# Reading a minibinder's interface with an antitoxin domain

The target is a gammaproteobacterial antitoxin Xre/MbcA/ParS toxin-binding domain-containing protein, possibly just one domain of it: MNDWARSVACGAGLQLGCGRDSTAQARLRDTVDIINRVSEWSGGVGRAFAWFRSQPLPSFGDKTAEELVKEGRADAVKAYLTRIAEGGYA

The starting design is a 75-residue helical minibinder: PSREEQVRRTAFGLFELLAEEVPSEESMLAAAESLIRYTERTNPELGRAMREEIERIRREGGVLEKLRKAQREAA

Backbone model:
Amino acid sequence: MNDWARSVACGAGLQLGCGRDSTAQARLRDTVDIINRVSEWSGGVGRAFAWFRSQPLPSFGDKTAEELVKEGRADAVKAYLTRIAEGGYA
Amino acid sequence: PSREEQVRRTAFGLFELLAEEVPSEESMLAAAESLIRYTERTNPELGRAMREEIERIRREGGVLEKLRKAQREAA
């Protein structure tokens, strides 16, 4: 918390949710948001949840969306999903 | 697997994830209620299934232990 005033390495990525990665409720709400988005093209929440837990994401070093959310990087997953929705399937 | 079964499995899986994050059964139930209400606004089918699933687990007692046990056995 005391290090928020430092601008050492955060200049390029400050839009990421750096301060939101510590609460279980926030992580699970992010999980629901991701499942909702994925279910729109995956054919259902079951397939979306399987994707969330099991699909390696090459753009993120083959981490799954679940792993990224647990690391506090849910915003990165949501940005990725937005790029896919705009026709950037990868 | 039916659509209803897939939704129910998803609901249970979300609670498994939540159980990893909370320290007590009281915290689990409070967090689950909040997540259910959020989900009902954004995905009513999933939210309803989550409400039904948490009520079923509560009737058996030991909500947190049951979810953590299922998670250990799935690993």

The site is mostly helical. The target's L28, V32, I35, V45 and F49 offer a greasy surface, bordered by polar residues such as Q25, R29, D33 and N36. The binder meets it with its first two helices.

All structures and rankings here are computed, so the verdicts reflect predictions rather than measured affinities. Each mutant is compared with the baseline, the best design so far, and swaps always name binder residues.

## Helix 1 and the hydrophobic patch

What happens with L17→I in helix 1 and G62→K in a loop?

Prediction: The mutant ranks about the same, so the baseline stays. Isoleucine keeps leucine's contact with the target's F49 and also reaches L28, a conservative change on a greasy surface. Position 62 makes no steady contact either way.

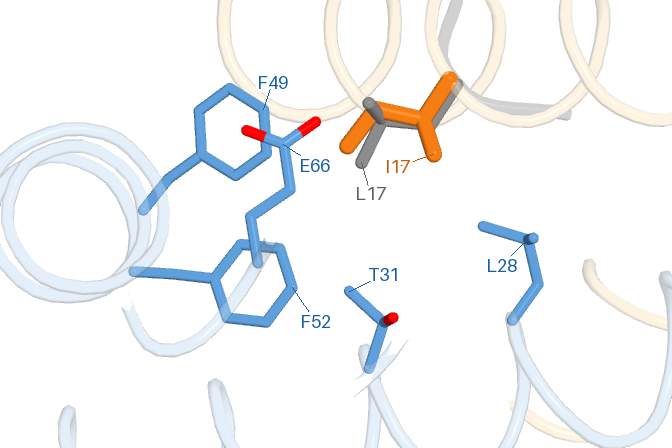
L17→I near the target's L28 and F49, with the old side chain gray, the new one orange and target residues blue. Dashes in these pictures mark polar contacts in a single prediction; a bond that most other predictions lack is treated as absent in the text.

How do T10→D and E20→D fare, both in helix 1?

Prediction: They rank far worse. The binder's T10 lay against the target's V45 and F49, while E20 formed a salt bridge with K70. The mutant has no reliable pose to inspect. Burying a charge at position 10 is a plausible cause, but the shorter acid at 20 could contribute.

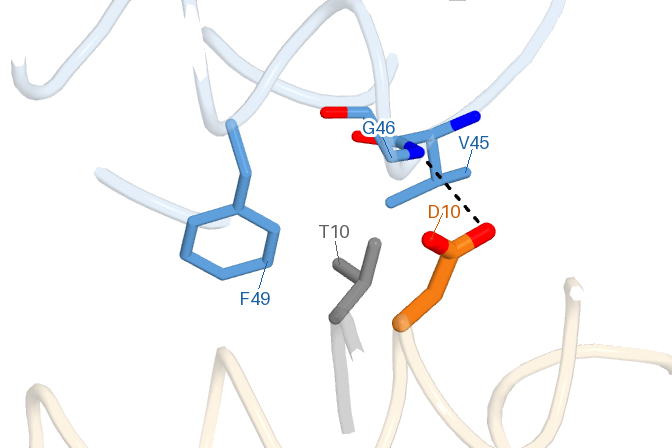
T10→D beside the target's V45, G46 and F49.

## Helix 2 and the polar border

What about E21→Q in helix 1 with Y38→E in helix 2?

Prediction: This pair ranks worse. Glutamine still touches the target's A24 but, being neutral, loses the salt bridge to R27. Glutamate at 38 pairs with the target's R29, yet gives up tyrosine's packing on V32 and D33 and its hydrogen bond to D33. Either loss could matter.

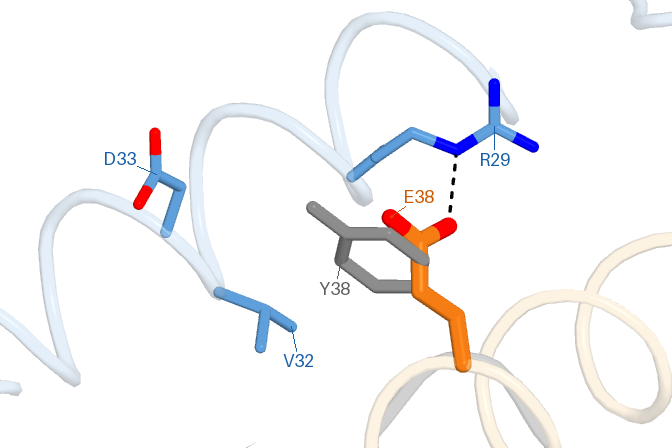
Y38→E with the target's R29, V32 and D33.

Where do A30→R and A31→S leave helix 2?

Prediction: The mutant ranks better and becomes the baseline. Position 30 has no steady contact before or after, and serine at 31 only grazes the target's D21 and Q25, where alanine grazed Q25. Elsewhere, the binder's S27 gains a hydrogen bond to the target's D21, and its N43 packs against N36. The swaps' own contacts explain little.

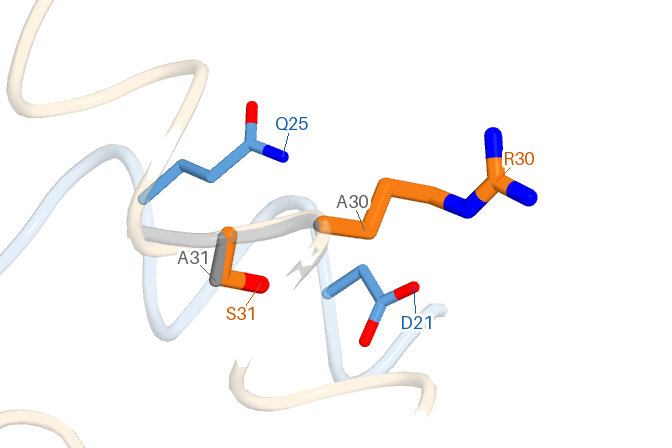
A30→R and A31→S near the target's D21 and Q25, with the old binder laid onto the new pose.

## The central face of both helices

What comes of L17→N together with Y38→F?

Prediction: The ranking holds level, and neither swap is kept. Asparagine trades leucine's packing on the target's F49 and F52 for a hydrogen bond to E66. Phenylalanine retains tyrosine's packing but lacks the hydroxyl that bonded to D33. That bond seems dispensable, at least in this pairing.

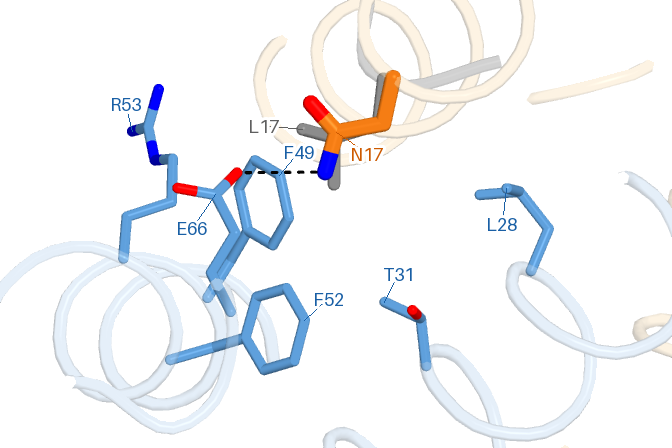
L17→N among the target's F49, F52 and E66.

What follows from G13→V in helix 1 and T39→I in helix 2?

Prediction: The design ranks far worse. Valine presses on the target's F49 and R53, where glycine only brushed F49. Isoleucine meets V32, as threonine did. Meanwhile, the binder's V7 loses the target's V45, and its L14 loses I35. Added bulk at either position may prop the surfaces apart.

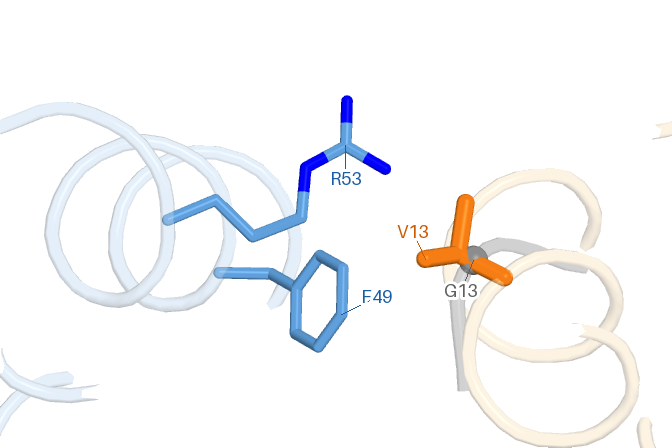
G13→V next to the target's F49 and R53.

And G13→I combined with L17→V?

Prediction: Far worse than the baseline, again. Isoleucine at 13 packs against the target's F49, while valine at 17 leaves F49 and F52 for L28. The binder's L14 loses the target's I35, and its E20 loses the K70 salt bridge. Crowding at 13 would fit both mutants, though neither isolates it.

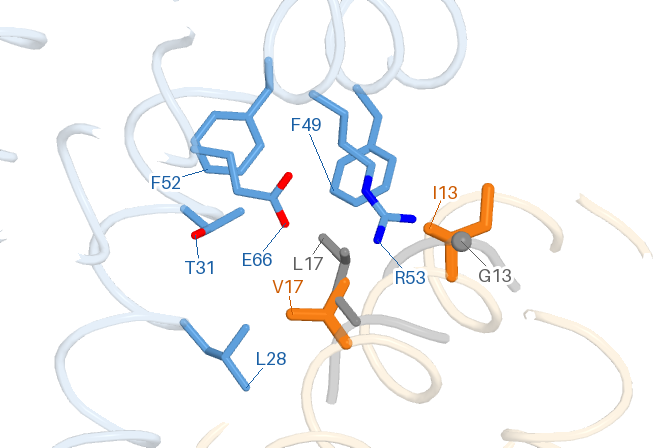
G13→I and L17→V around the target's L28, F49 and F52.

## Along the helices and their loops

What do P23→R in a loop and T42→V in helix 2 do?

Prediction: The rank barely moves, and the baseline stands. Proline had no steady contact; arginine touches the target's R20, bringing like charges together. Valine replaces threonine's hydrogen bond to the target's N36 with packing on V32 and N36, perhaps an even trade.

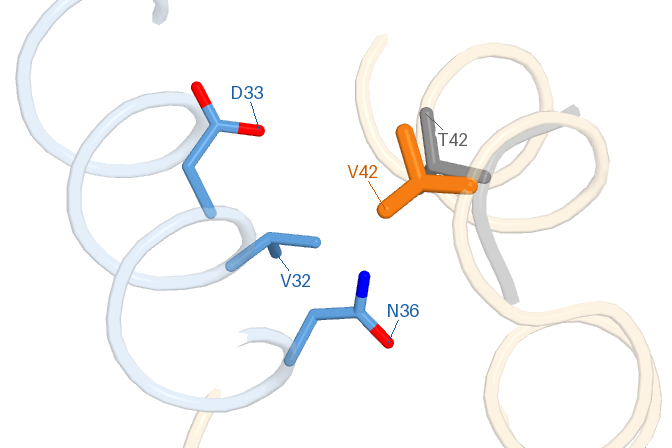
T42→V alongside the target's V32, D33 and N36.

How does T10→S with Y38→W compare?

Prediction: It ranks worse. Lacking threonine's methyl group, serine only skims the target's V45, G46 and F49. Tryptophan covers the same residues as tyrosine, without bonding to D33. The binder's V7, L14 and L35 also lose hydrophobic contacts, suggesting a looser fit that either swap might cause.

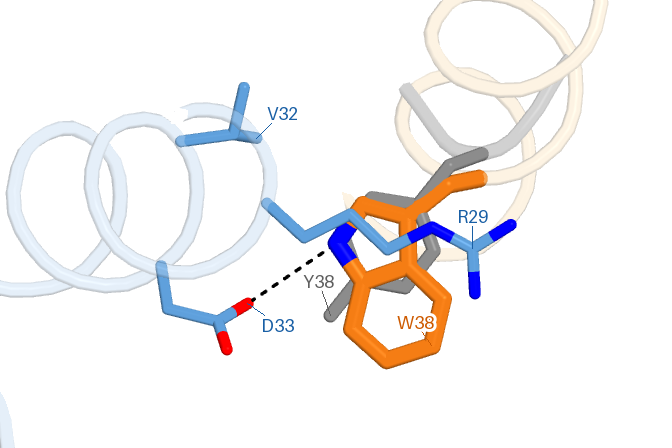
Y38→W against the target's R29, V32 and D33.

What is the effect of Q6→M in helix 1 and N43→T just after helix 2?

Prediction: There is no real change in rank, so both are left behind. Methionine settles on the target's G46, which glutamine hardly reached. Threonine still touches the target's N36, but the binder's hydrogen bonds to it from 42 and 43 disappear. New backbone bonds to the target's Q25 may compensate.

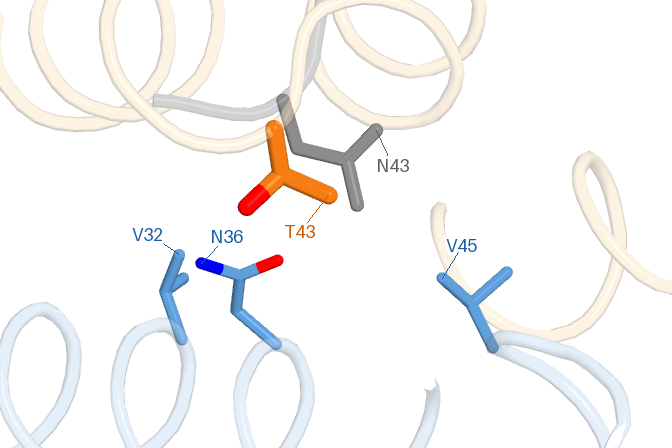
N43→T near the target's V32, N36 and V45.

Where does Q6→V plus E20→R land?

Prediction: Level with the baseline, which stays. Position 6 still has only a glancing contact with the target's G46. Glutamate at 20 paired with the target's K70 while sitting near E66; arginine pairs with E66 while sitting near K70. Either charge meets both attraction and repulsion, which may explain the tie.

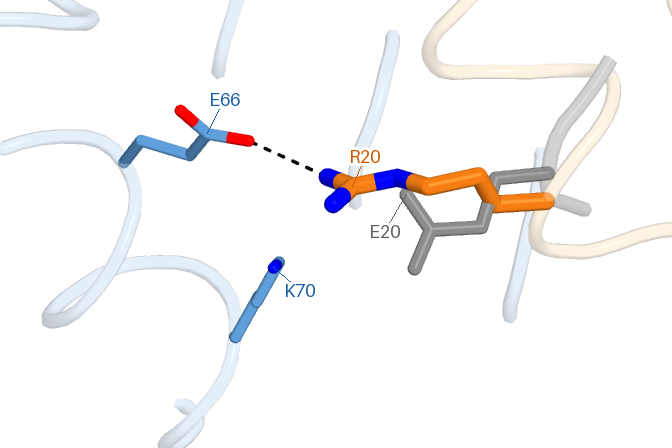
E20→R with the target's E66 and K70.

What happens when helix 2 takes S27→E and T42→L?

Prediction: The mutant ranks much the same and is not carried forward. Both original residues made hydrogen bonds, to the target's D21 and N36 respectively. Glutamate has no steady contact, and leucine lightly brushes V32, D33 and N36. Backbone bonds to the target's Q25 appear again, possibly offsetting the losses.

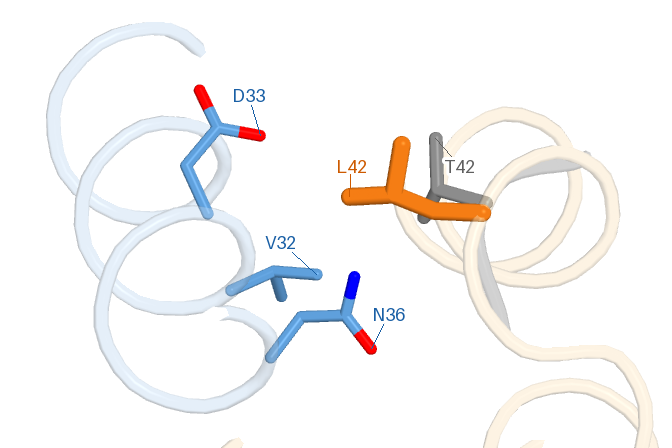
T42→L beside the target's V32, D33 and N36.

## The middle of the interface and its flanks

How do E16→I in helix 1 and S34→A in helix 2 turn out?

Prediction: Together they rank better, giving a new baseline. Glutamate at 16 was by now only grazing the target's R53, and isoleucine makes no steady contact. Position 34 exchanges a hydrogen bond to the target's R29 for packing on Q25. Alanine's small size and preference for helices may help, but the credit cannot be divided.

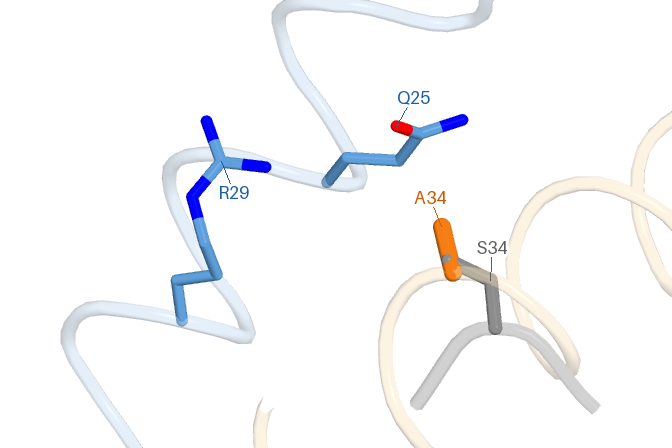
S34→A with the target's Q25 and R29.

What about T39→L in helix 2 and E60→S in helix 3?

Prediction: The result ranks far worse. Leucine touches the target's V32, as threonine did, but the binder's L14 loses the target's I35 and its L17 loses F52. Position 60 has no steady contact in either form, so suspicion falls on the larger residue at 39.

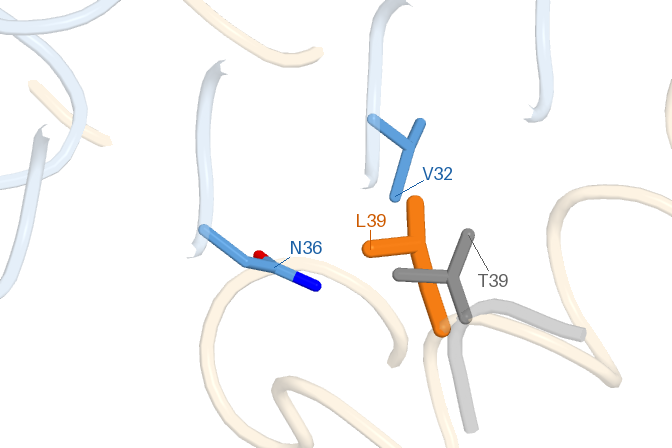
T39→L near the target's V32 and N36.

And T39→L paired instead with E52→K in helix 3?

Prediction: This, too, ranks far worse. Position 52 stays off the interface, leucine again meets the target's V32, and the binder's L14 again loses I35. Sharing T39→L across different partners strengthens the inference that position 39 has little spare room.

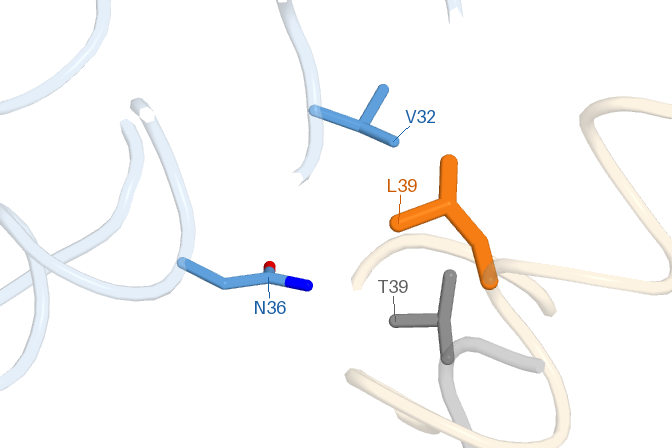
T39→L, in the mutant with E52→K, beside the target's V32 and N36.

What do L17→V and R30→E bring?

Prediction: The design ranks worse. Valine contacts the target's L28, F49 and R53 but loses leucine's hold on F52. In this baseline, the binder's R30 forms a salt bridge with the target's D21, so glutamate replaces attraction with likely repulsion. Both swaps may contribute.

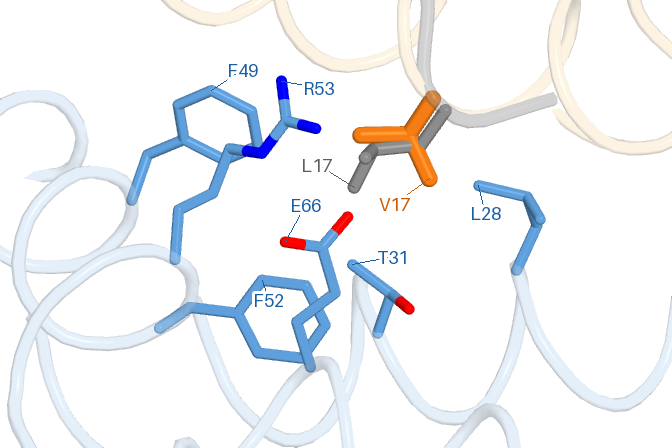
L17→V among the target's L28, F49, F52 and R53.

## What this target wants

The best design carries E16→I, A30→R, A31→S and S34→A, ranks better than the start and has a confidently predicted interface: PSREEQVRRTAFGLFILLAEEVPSEESMLRSAEALIRYTERTNPELGRAMREEIERIRREGGVLEKLRKAQREAA

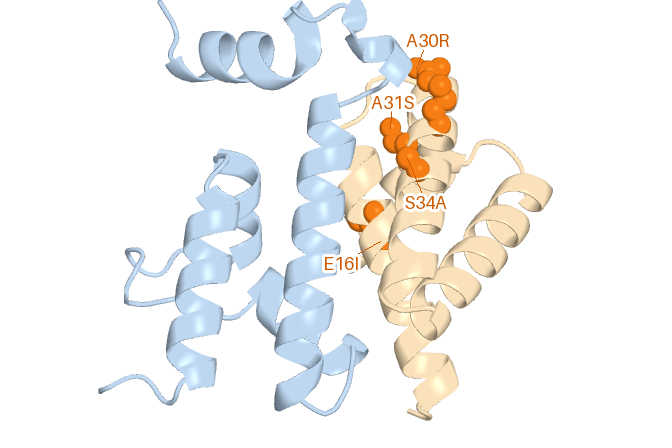
The final complex, with the target pale blue, the binder pale orange and side chains that differ from the start as orange spheres.

The predictions favor a close-fitting hydrophobic center. The binder's V7, T10, L14, L17, L18, L35 and T39 cover the target's patch from V45 and F49 across to L28 and V32. They favor threonine at 10 and 39, glycine at 13, and tyrosine or phenylalanine at 38. Leucine suits 17, although isoleucine and asparagine appear tolerated.

At the border, the favored design places an acid at binder position 21 opposite the target's R27, arginine at 30 opposite D21, and small residues at 31 and 34 against Q25. Binder positions 6, 20, 42 and 43 look more forgiving.

The predictions argue most strongly against extra bulk at binder positions 39 and 13, or aspartate at 10. Mutants with serine at 10, valine at 17, glutamate at 30, or glutamate or tryptophan at 38 also rank worse. Since every swap came with a partner, these preferences remain inferences.